The target is a cell wall hydrolase from Alphaproteobacteria.

Target sequence: MLSPTDCMTRVMYFESNRSSAEGMLAVGTVVMNRVNDPKFPNTVCGVVGQPNQFAPGVLWNPMKEGKSQALARQMAERVLRGERHPGVGTQAKFFHTEGYSFPYTNMHYVAVAGGNAFYEKR

Starting binder: MIKKLKMKKLTKEEVRKVVDKAIKKGSNGDEPPTQSLLQYQVFEILKKEYGLDDDISFYEFVELLVKYEPPPMNIDKLKEALYKLINQ

Backbone model:
């Protein structure tokens, strides 16, 4: 049974390409914004495990880069204690890989971190 | 020793087409894919349409991919890493 810390560590590791503390903080902030929104699951592991949100295997694939795993664990602990990415804020619940434009008019971008662009849907 | 992909070499234009298709397949309506989901769709397209051998798992594919470009990986770095990984 994975703990909230385990699930947060995993999504940070896999979504921030194993390297960016800022990117990990931003991803974790989105996860917590979802946890606090009734339209999403109300647990960290529920949010991370939602179908079609992240790759299959985020919750069970090995994290083979030990330095990156340690960083993700540290950042997961900080987010679970209440730390948040200031640019993402409380309302951004989405992100995608940075560097691509989409024609949608409801995407309000608030941050770029860890190779991801973070946005609110308005 | 870094594992090599068992598949044919691709041009830069073919890599671009794979990534563009992966973005479409990984999108949930007006929600573009996250990094991990985009990488998964790339992997699936290479398997189904470009002859990537079945002997590599998705997570092994991702581990190889990230070794070719330093993080953080945006779309341009993904294409670059993918091109290098396929054509090594």
């Amino acid at each position: 049974m994975l703990s909230p810390t385990d699930c947060m560590t995993r999504v940070m590791y896999f979504e921030s390409n194993r390297s960016s503390a800022e990117g990990m903080l931003a991803v974790g902030t989105v996860v917590m914004n979802r946890v606090n929104d009734p339209k999403f699951p109300n647990t960290v592991c529920g949010v991370v495990g939602q179908p079609n949100q992240f790759a299959p295997g985020v919750l069970w694939n090995p994290m083979k880069e030990g330095k990156s795993q340690a960083l993700a664990r540290q950042m997961a602990e900080r987010v679970l204690r209440g730390e948040r990415h200031p640019g993402v804020g409380t309302q951004a619940k989405f992100f995608h890989t940075e560097g691509y434009s989409f024609p949608y008019t409801n995407m309000h971008y608030v941050a770029v971190a860890g190779g991801n662009a973070f946005y609110e849907k308005r | 020793m870094i594992k090599k992909l068992k598949m044919k070499k691709l041009t830069k234009e073919e890599v671009r087409k794979v990534v563009d298709k992966a973005i479409k397949k990984g999108s949930n309506g007006d929600e573009p894919p996250t990094q991990s989901l985009l990488q998964y769709q790339v992997f699936e397209i290479l398997k189904k349409e470009y002859g990537l051998d079945d002997d590599i798992s998705f997570y092994e594919f991702v581990e190889l991919l990230v070794k070719y470009e330093p993080p953080p990986m945006n779309i341009d770095k993904l294409k670059e890493a993918l091109y290098k990984l396929i054509n090594q």

All structures and changes in binding here are computed predictions, not measurements.

The first trial makes I23W+S36F in the starting binder, which serves as the template (the best design so far). I23 lies against target Y100 and F102, while S36 hydrogen-bonds to target E15 and the A55 backbone. The pair yields a looser predicted binder. W23 adds contact with target H96 and F36 reaches F14 and V58, but the serine's side-chain hydrogen bonds are gone, and the extra surface may not repay them.

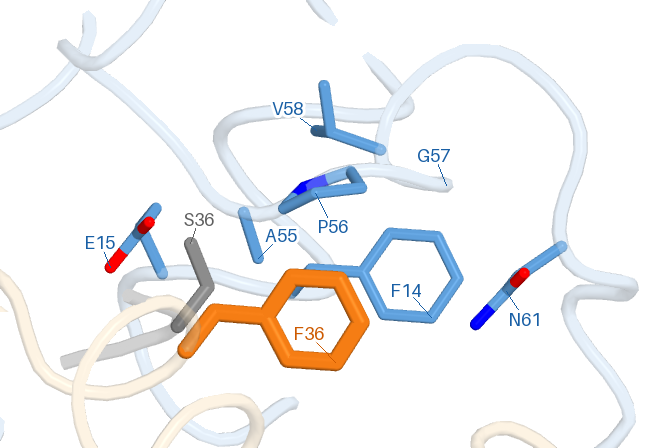
S36F near target F14, E15, A55 and V58, with the old side chain gray, the new one orange and target residues blue. Dashes in these pictures mark polar contacts in a single prediction; the description keeps to bonds found in a majority of the models.

In L37I+Y40R+I75G, the old residues touch target F54, P56 and the T97/G99/Y100 patch, respectively. The binder is expected to bind less tightly. I37 keeps its contact, but R40 only grazes the target and G75 is left with backbone hydrogen bonds. Lost nonpolar contact is a likely cost.

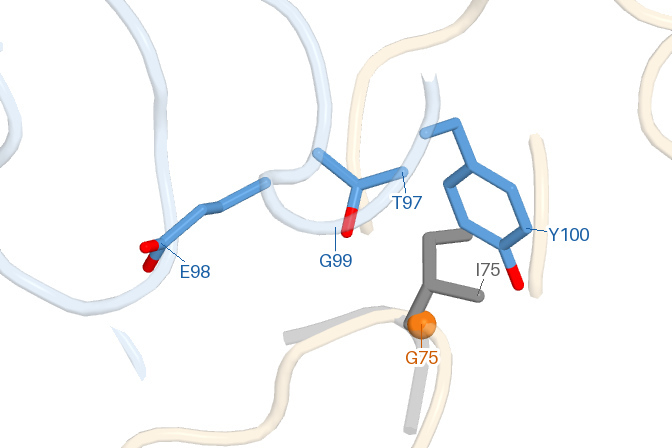
I75G beside target T97, E98, G99 and Y100.

Next is N28Q+P32A+Y40H. N28 skims target Q53, P32 nestles among H96, F102, Y104 and M107, and Y40 rests on P56. Predicted binding is on par with the template's, so the template stays. A32 touches less, but its backbone bonds to target Y119, Q28 bonds to the N52 backbone, and H40 still covers P56. Gains and losses may cancel.

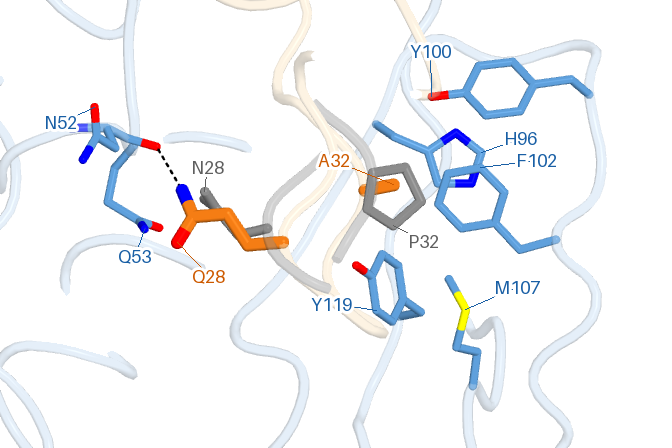
P32A and N28Q with target N52, Q53, H96, F102 and Y119.

L38P+Q39E+Y59Q alters L38, which touches target T97, Q39, which hydrogen-bonds to N17, and Y59, which lies along N61, P62 and K64. Predicted affinity falls sharply, and the model cannot place the binder reliably. A proline inside helix 2 could disrupt the main binding segment, though it is not tested alone.

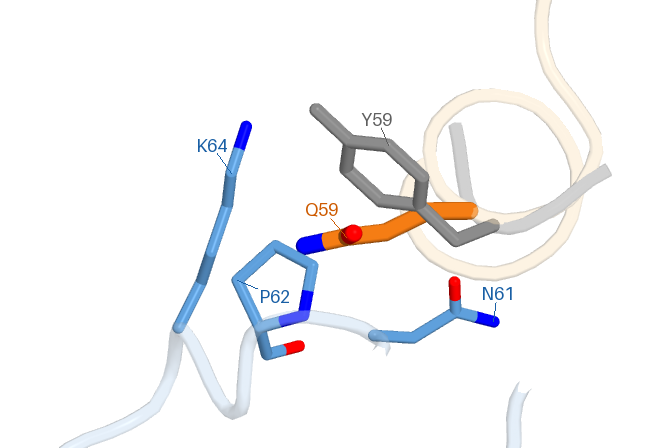
Y59Q, laid onto the template's pose, near target N61, P62 and K64.

F58T+Y59R removes neighboring aromatics from helix 3, where F58 meets target A55 and Y59 meets N61, P62 and K64. This yields a looser binder in the prediction. T58 makes no lasting contact, and R59 lies against target F14 and N61. Losing the phenylalanine's cover over A55 may matter, but the effects cannot be separated.

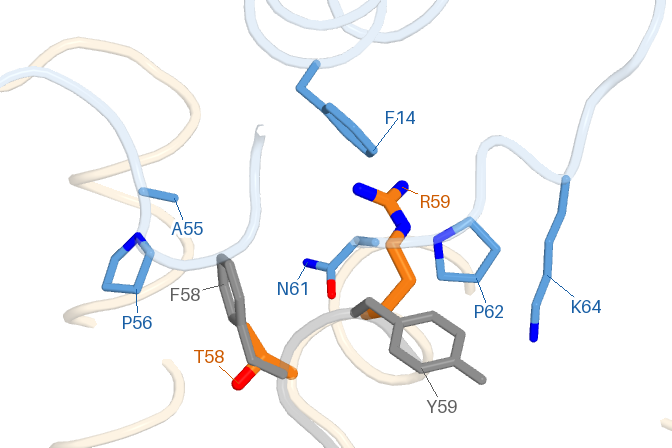
F58T and Y59R with target F14, A55, N61, P62 and K64.

E31Q+E63K replaces two acids, E31 being salt-bridged to target K121 and E63 to target R18. The binder is expected to bind less tightly. Q31 keeps contact with target F94 and hydrogen-bonds to Q53, while K63 hardly reaches the target. Both salt bridges disappear, which suggests these basic sites favor acidic partners.

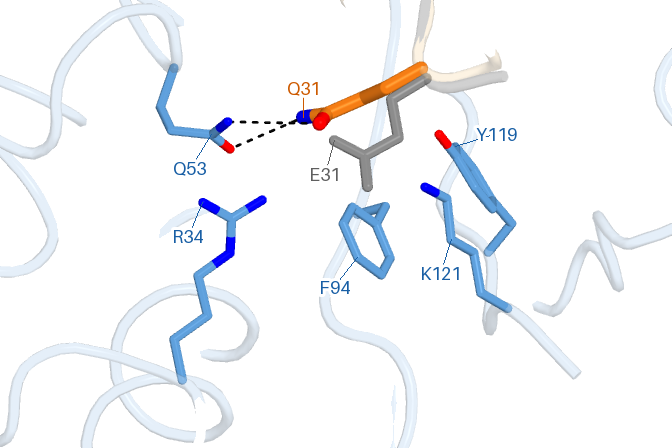
E31Q near target Q53, F94 and K121.

L37K+Y40E puts charges on helix 2, where L37 touches target F54 and Y40 touches P56. Predicted binding matches the template's, and neither mutation is kept. K37 still lies against target F54, plausibly using its aliphatic stem as leucine would, and E40 settles by A55.

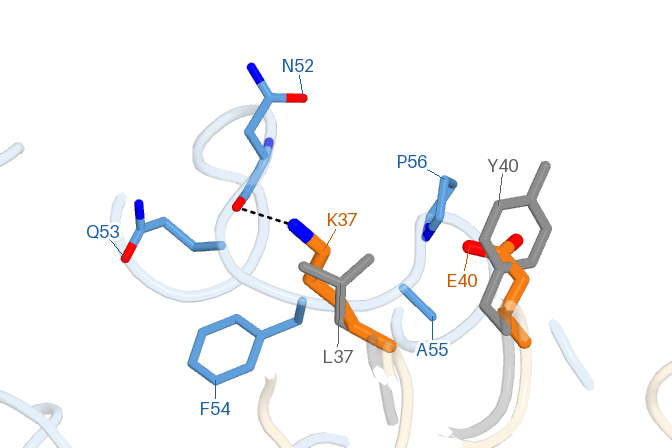
L37K and Y40E beside target F54, A55 and P56.

In Q35K+V62Y, the Q35 side chain starts out hydrogen-bonded to target N17 and N116, while V62 only brushes R18. Predicted affinity rises, and this becomes the template. K35 keeps the backbone bond to target E15, lies along that residue and bonds to the G114 backbone. Y62 reaches target F14. A positive charge near E15 and a ring spanning a gap that valine leaves open could both contribute.

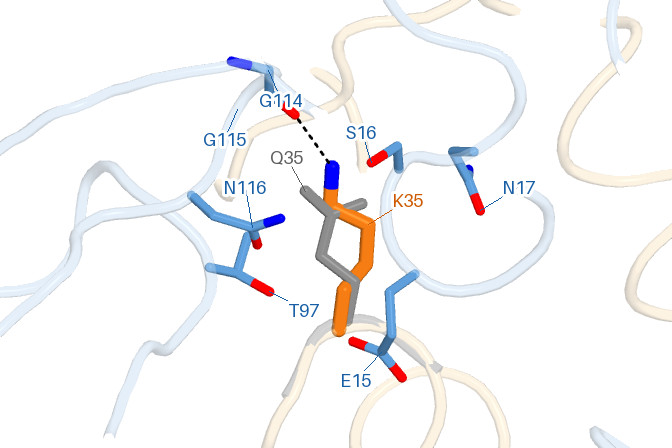
Q35K among target E15, N17, G114 and N116.

I23Y+E31L+L38D changes I23 at target Y100 and F102, E31 at F94 and K121, and L38 at the edge of T97. The result is a far looser predicted binder, with no dependable docking arrangement. Leucine cannot form the salt bridge to target K121, and aspartate is a poor helix former, but these are only candidate explanations.

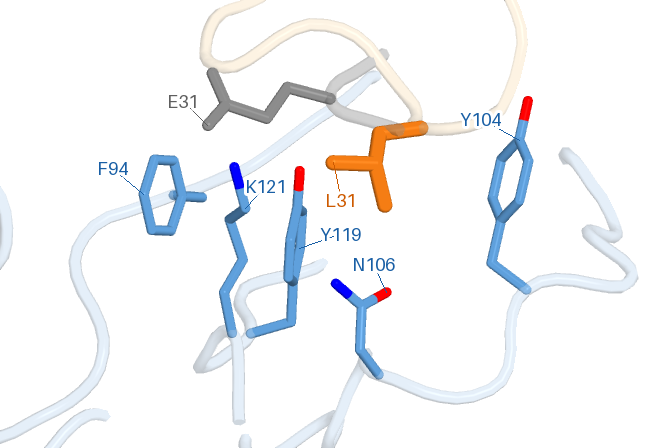
E31L near target F94, Y119 and K121.

S36K+Y59D changes the serine bonded to target E15 and A55, and the tyrosine along N61, P62 and K64. The binder is expected to bind much less tightly. D59 gains a salt bridge to target K64, but K36, like F36 earlier, cannot reproduce serine's side-chain hydrogen bonds. The site seems to need a small hydroxyl, even with an acidic target residue nearby.

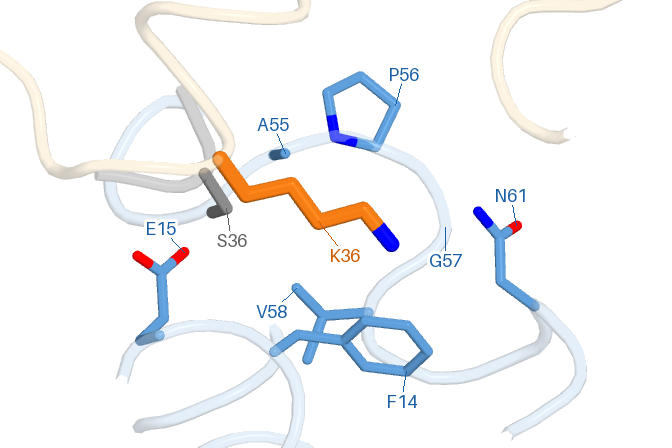
S36K beside target F14, E15 and A55.

Then comes Y59S+P71G+Y83F. Y59 touches target N61, P62 and K64, P71 touches R18 and S19, and Y83 has no consistent contact. Predicted binding is better than the template's, and all three carry forward. S59 retains only target N61, and F83 stays off the interface. The backbones of binder G71 and E69 now bond to target N17, and binder E63 gains a salt bridge to R18. A more flexible loop may permit this fit, though no mutation is isolated. The large ring at 59 is apparently dispensable.

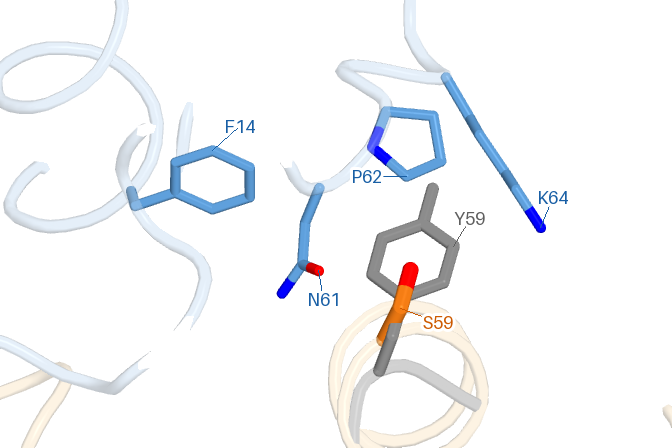
Y59S near target N61, P62 and K64.

I23T+K35F+E63K affects I23 at target Y100 and F102, K35 with its bond to the G114 backbone, and E63 with its salt bridge to R18. Predicted affinity drops steeply. T23 keeps its neighbors and adds a hydrogen bond to target Y100, but F35 loses the G114 bond and K63 the salt bridge. Lysine at 63, near target R18 and K64, may again be electrostatically unfavorable.

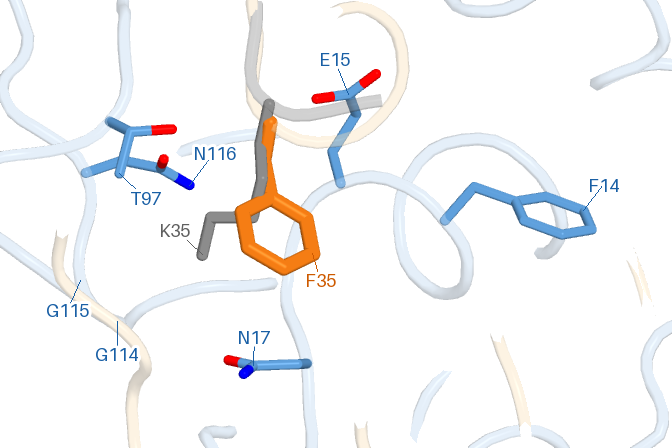
K35F with target E15, N17 and G114.

In Y40I+V66T+M73K, the old residues touch target A55 and P56, R18, and N17, respectively. These mutations yield a much looser predicted binder. I40 keeps only A55, T66 and K73 make glancing contact, and the bond from binder E69 to target N17 and the E63 bridge to R18 vanish. Since position 40 has accepted histidine and glutamate, loosening around target N17 and R18 is the likelier cause.

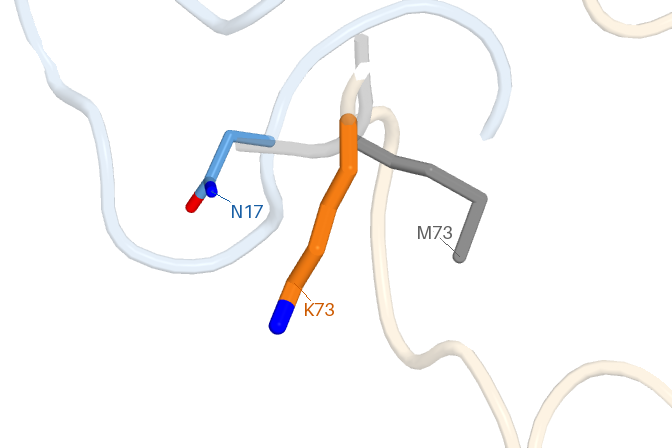
M73K near target N17.

P32K+P33G+N74G alters P32 against target H96, F102 and M107, P33 at the fringe of F95 to T97, and N74 against E98. The binder is expected to bind less tightly. K32 trades target M107 for Y100, and both glycines make only faint contact. Alanine at 32 is tolerated in an earlier combination, so removing both prolines may leave the loop too mobile.

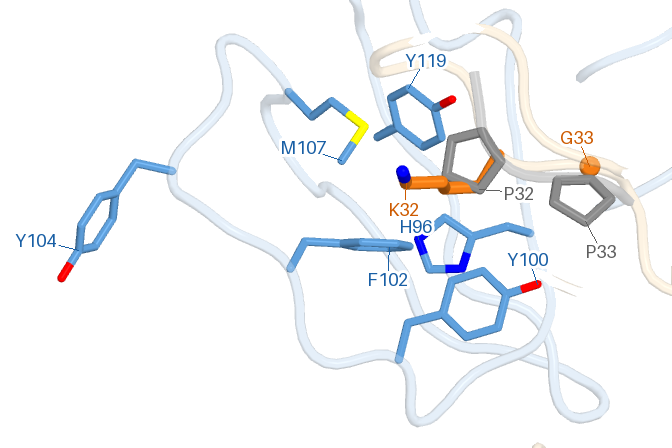
P32K and P33G near target H96, Y100, F102 and M107.

In D20V+E31F+T34D, D20 starts out grazing target Y100, E31 is paired with K121, and T34 sits against F54 and F95 while bonding to the Q53 backbone. Predicted binding is far worse than the template's, and the binder's placement becomes uncertain. Possible causes are the missing acid at 31 and a carboxylate forced between aromatic rings, close to target E15.

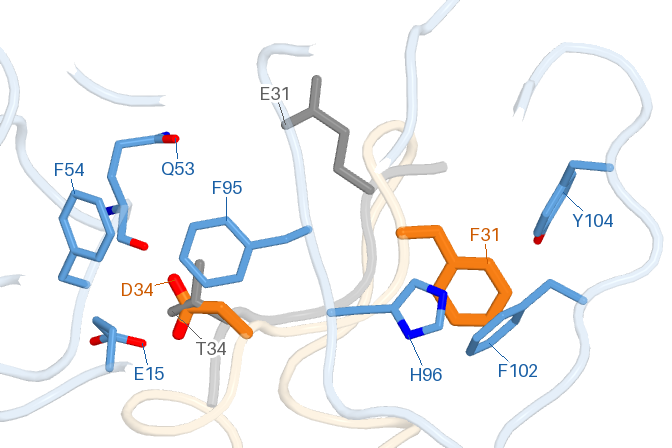
T34D and E31F with target E15, Q53, F54 and F95.

L37K+Q39I+E69Q changes L37, against target N52 and F54, Q39, now just skimming N17, and E69, whose backbone bonds to N17. Predicted affinity rises, giving a new template. K37 keeps leucine's contacts and adds a hydrogen bond to the target N52 backbone, while I39 and Q69 make no persistent contact. Binder Y62 also gains bonds to the backbone of target Y13 and F14. These bonds may explain the gain, but L37K was neutral alongside Y40E, so it cannot take sole credit.

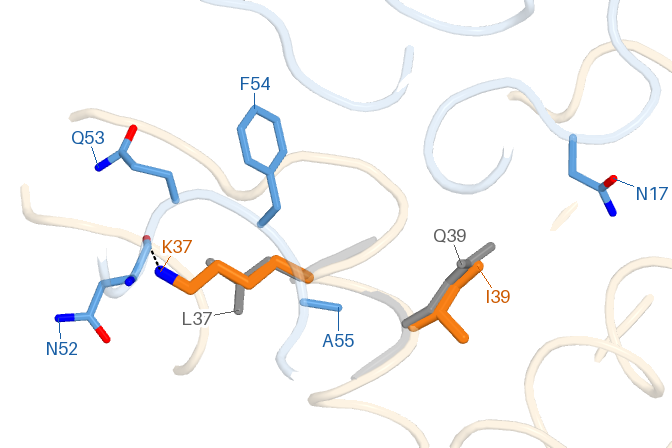
L37K and Q39I with target N17, N52 and F54.

N28T+G29V+P72Y changes loop residues: N28 bonds to the target N52 backbone, G29 brushes Y104, and P72 rests on G114. This yields a far looser predicted binder. Y72 extends to target G115 and the T28 backbone bonds to Y104, but the N52 bond goes, and binder D30 loses its hold on Y104 and N106. Replacing glycine with a branched residue may strain this loop.

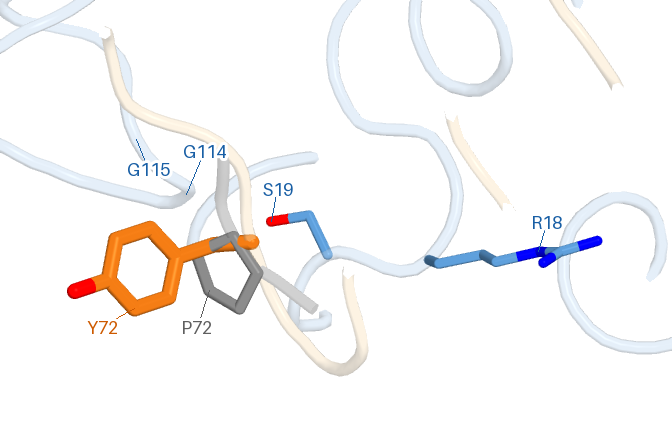
P72Y beside target G114 and G115.

The best design overall carries Q35K+L37K+Q39I+Y59S+V62Y+E69Q+P71G+Y83F and is predicted to bind far better than the starting binder.

Its sequence: MIKKLKMKKLTKEEVRKVVDKAIKKGSNGDEPPTKSKLIYQVFEILKKEYGLDDDISFSEFYELLVKYQPGPMNIDKLKEALFKLINQ

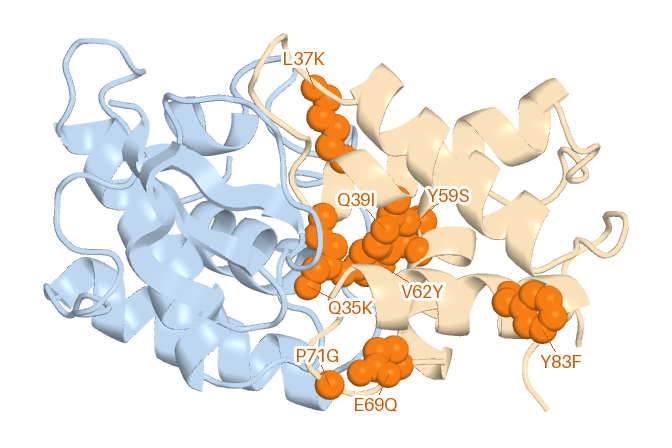
The final complex, with the target pale blue, the binder pale orange and side chains that differ from the start as orange spheres.

The predictions favor an interface built on binder residues 30 to 37. They favor acids at 30 and 31 facing target K121, a compact residue at 32 against H96 and F102, threonine at 34 between F54 and F95, and serine at 36 bonding to E15 and A55. Lysines suit 35 and 37, where the stems can lie along the target and the tips reach backbone carbonyls. Around this core, the preferred design has isoleucines at 23 and 75 by target Y100, phenylalanine at 58 over A55, tyrosine at 62 against F14, and glutamate at 63 near Y13, R18 and K64. Position 40 accepts some polar substitutes, and 59 can be small.

The predictions disfavor bulk at 36, loss of the acid at 31, lysine at 63, proline within helix 2, and changes that may distort or loosen the loop at 29 to 34. Because every trial combines mutations, each single-position preference is an inference.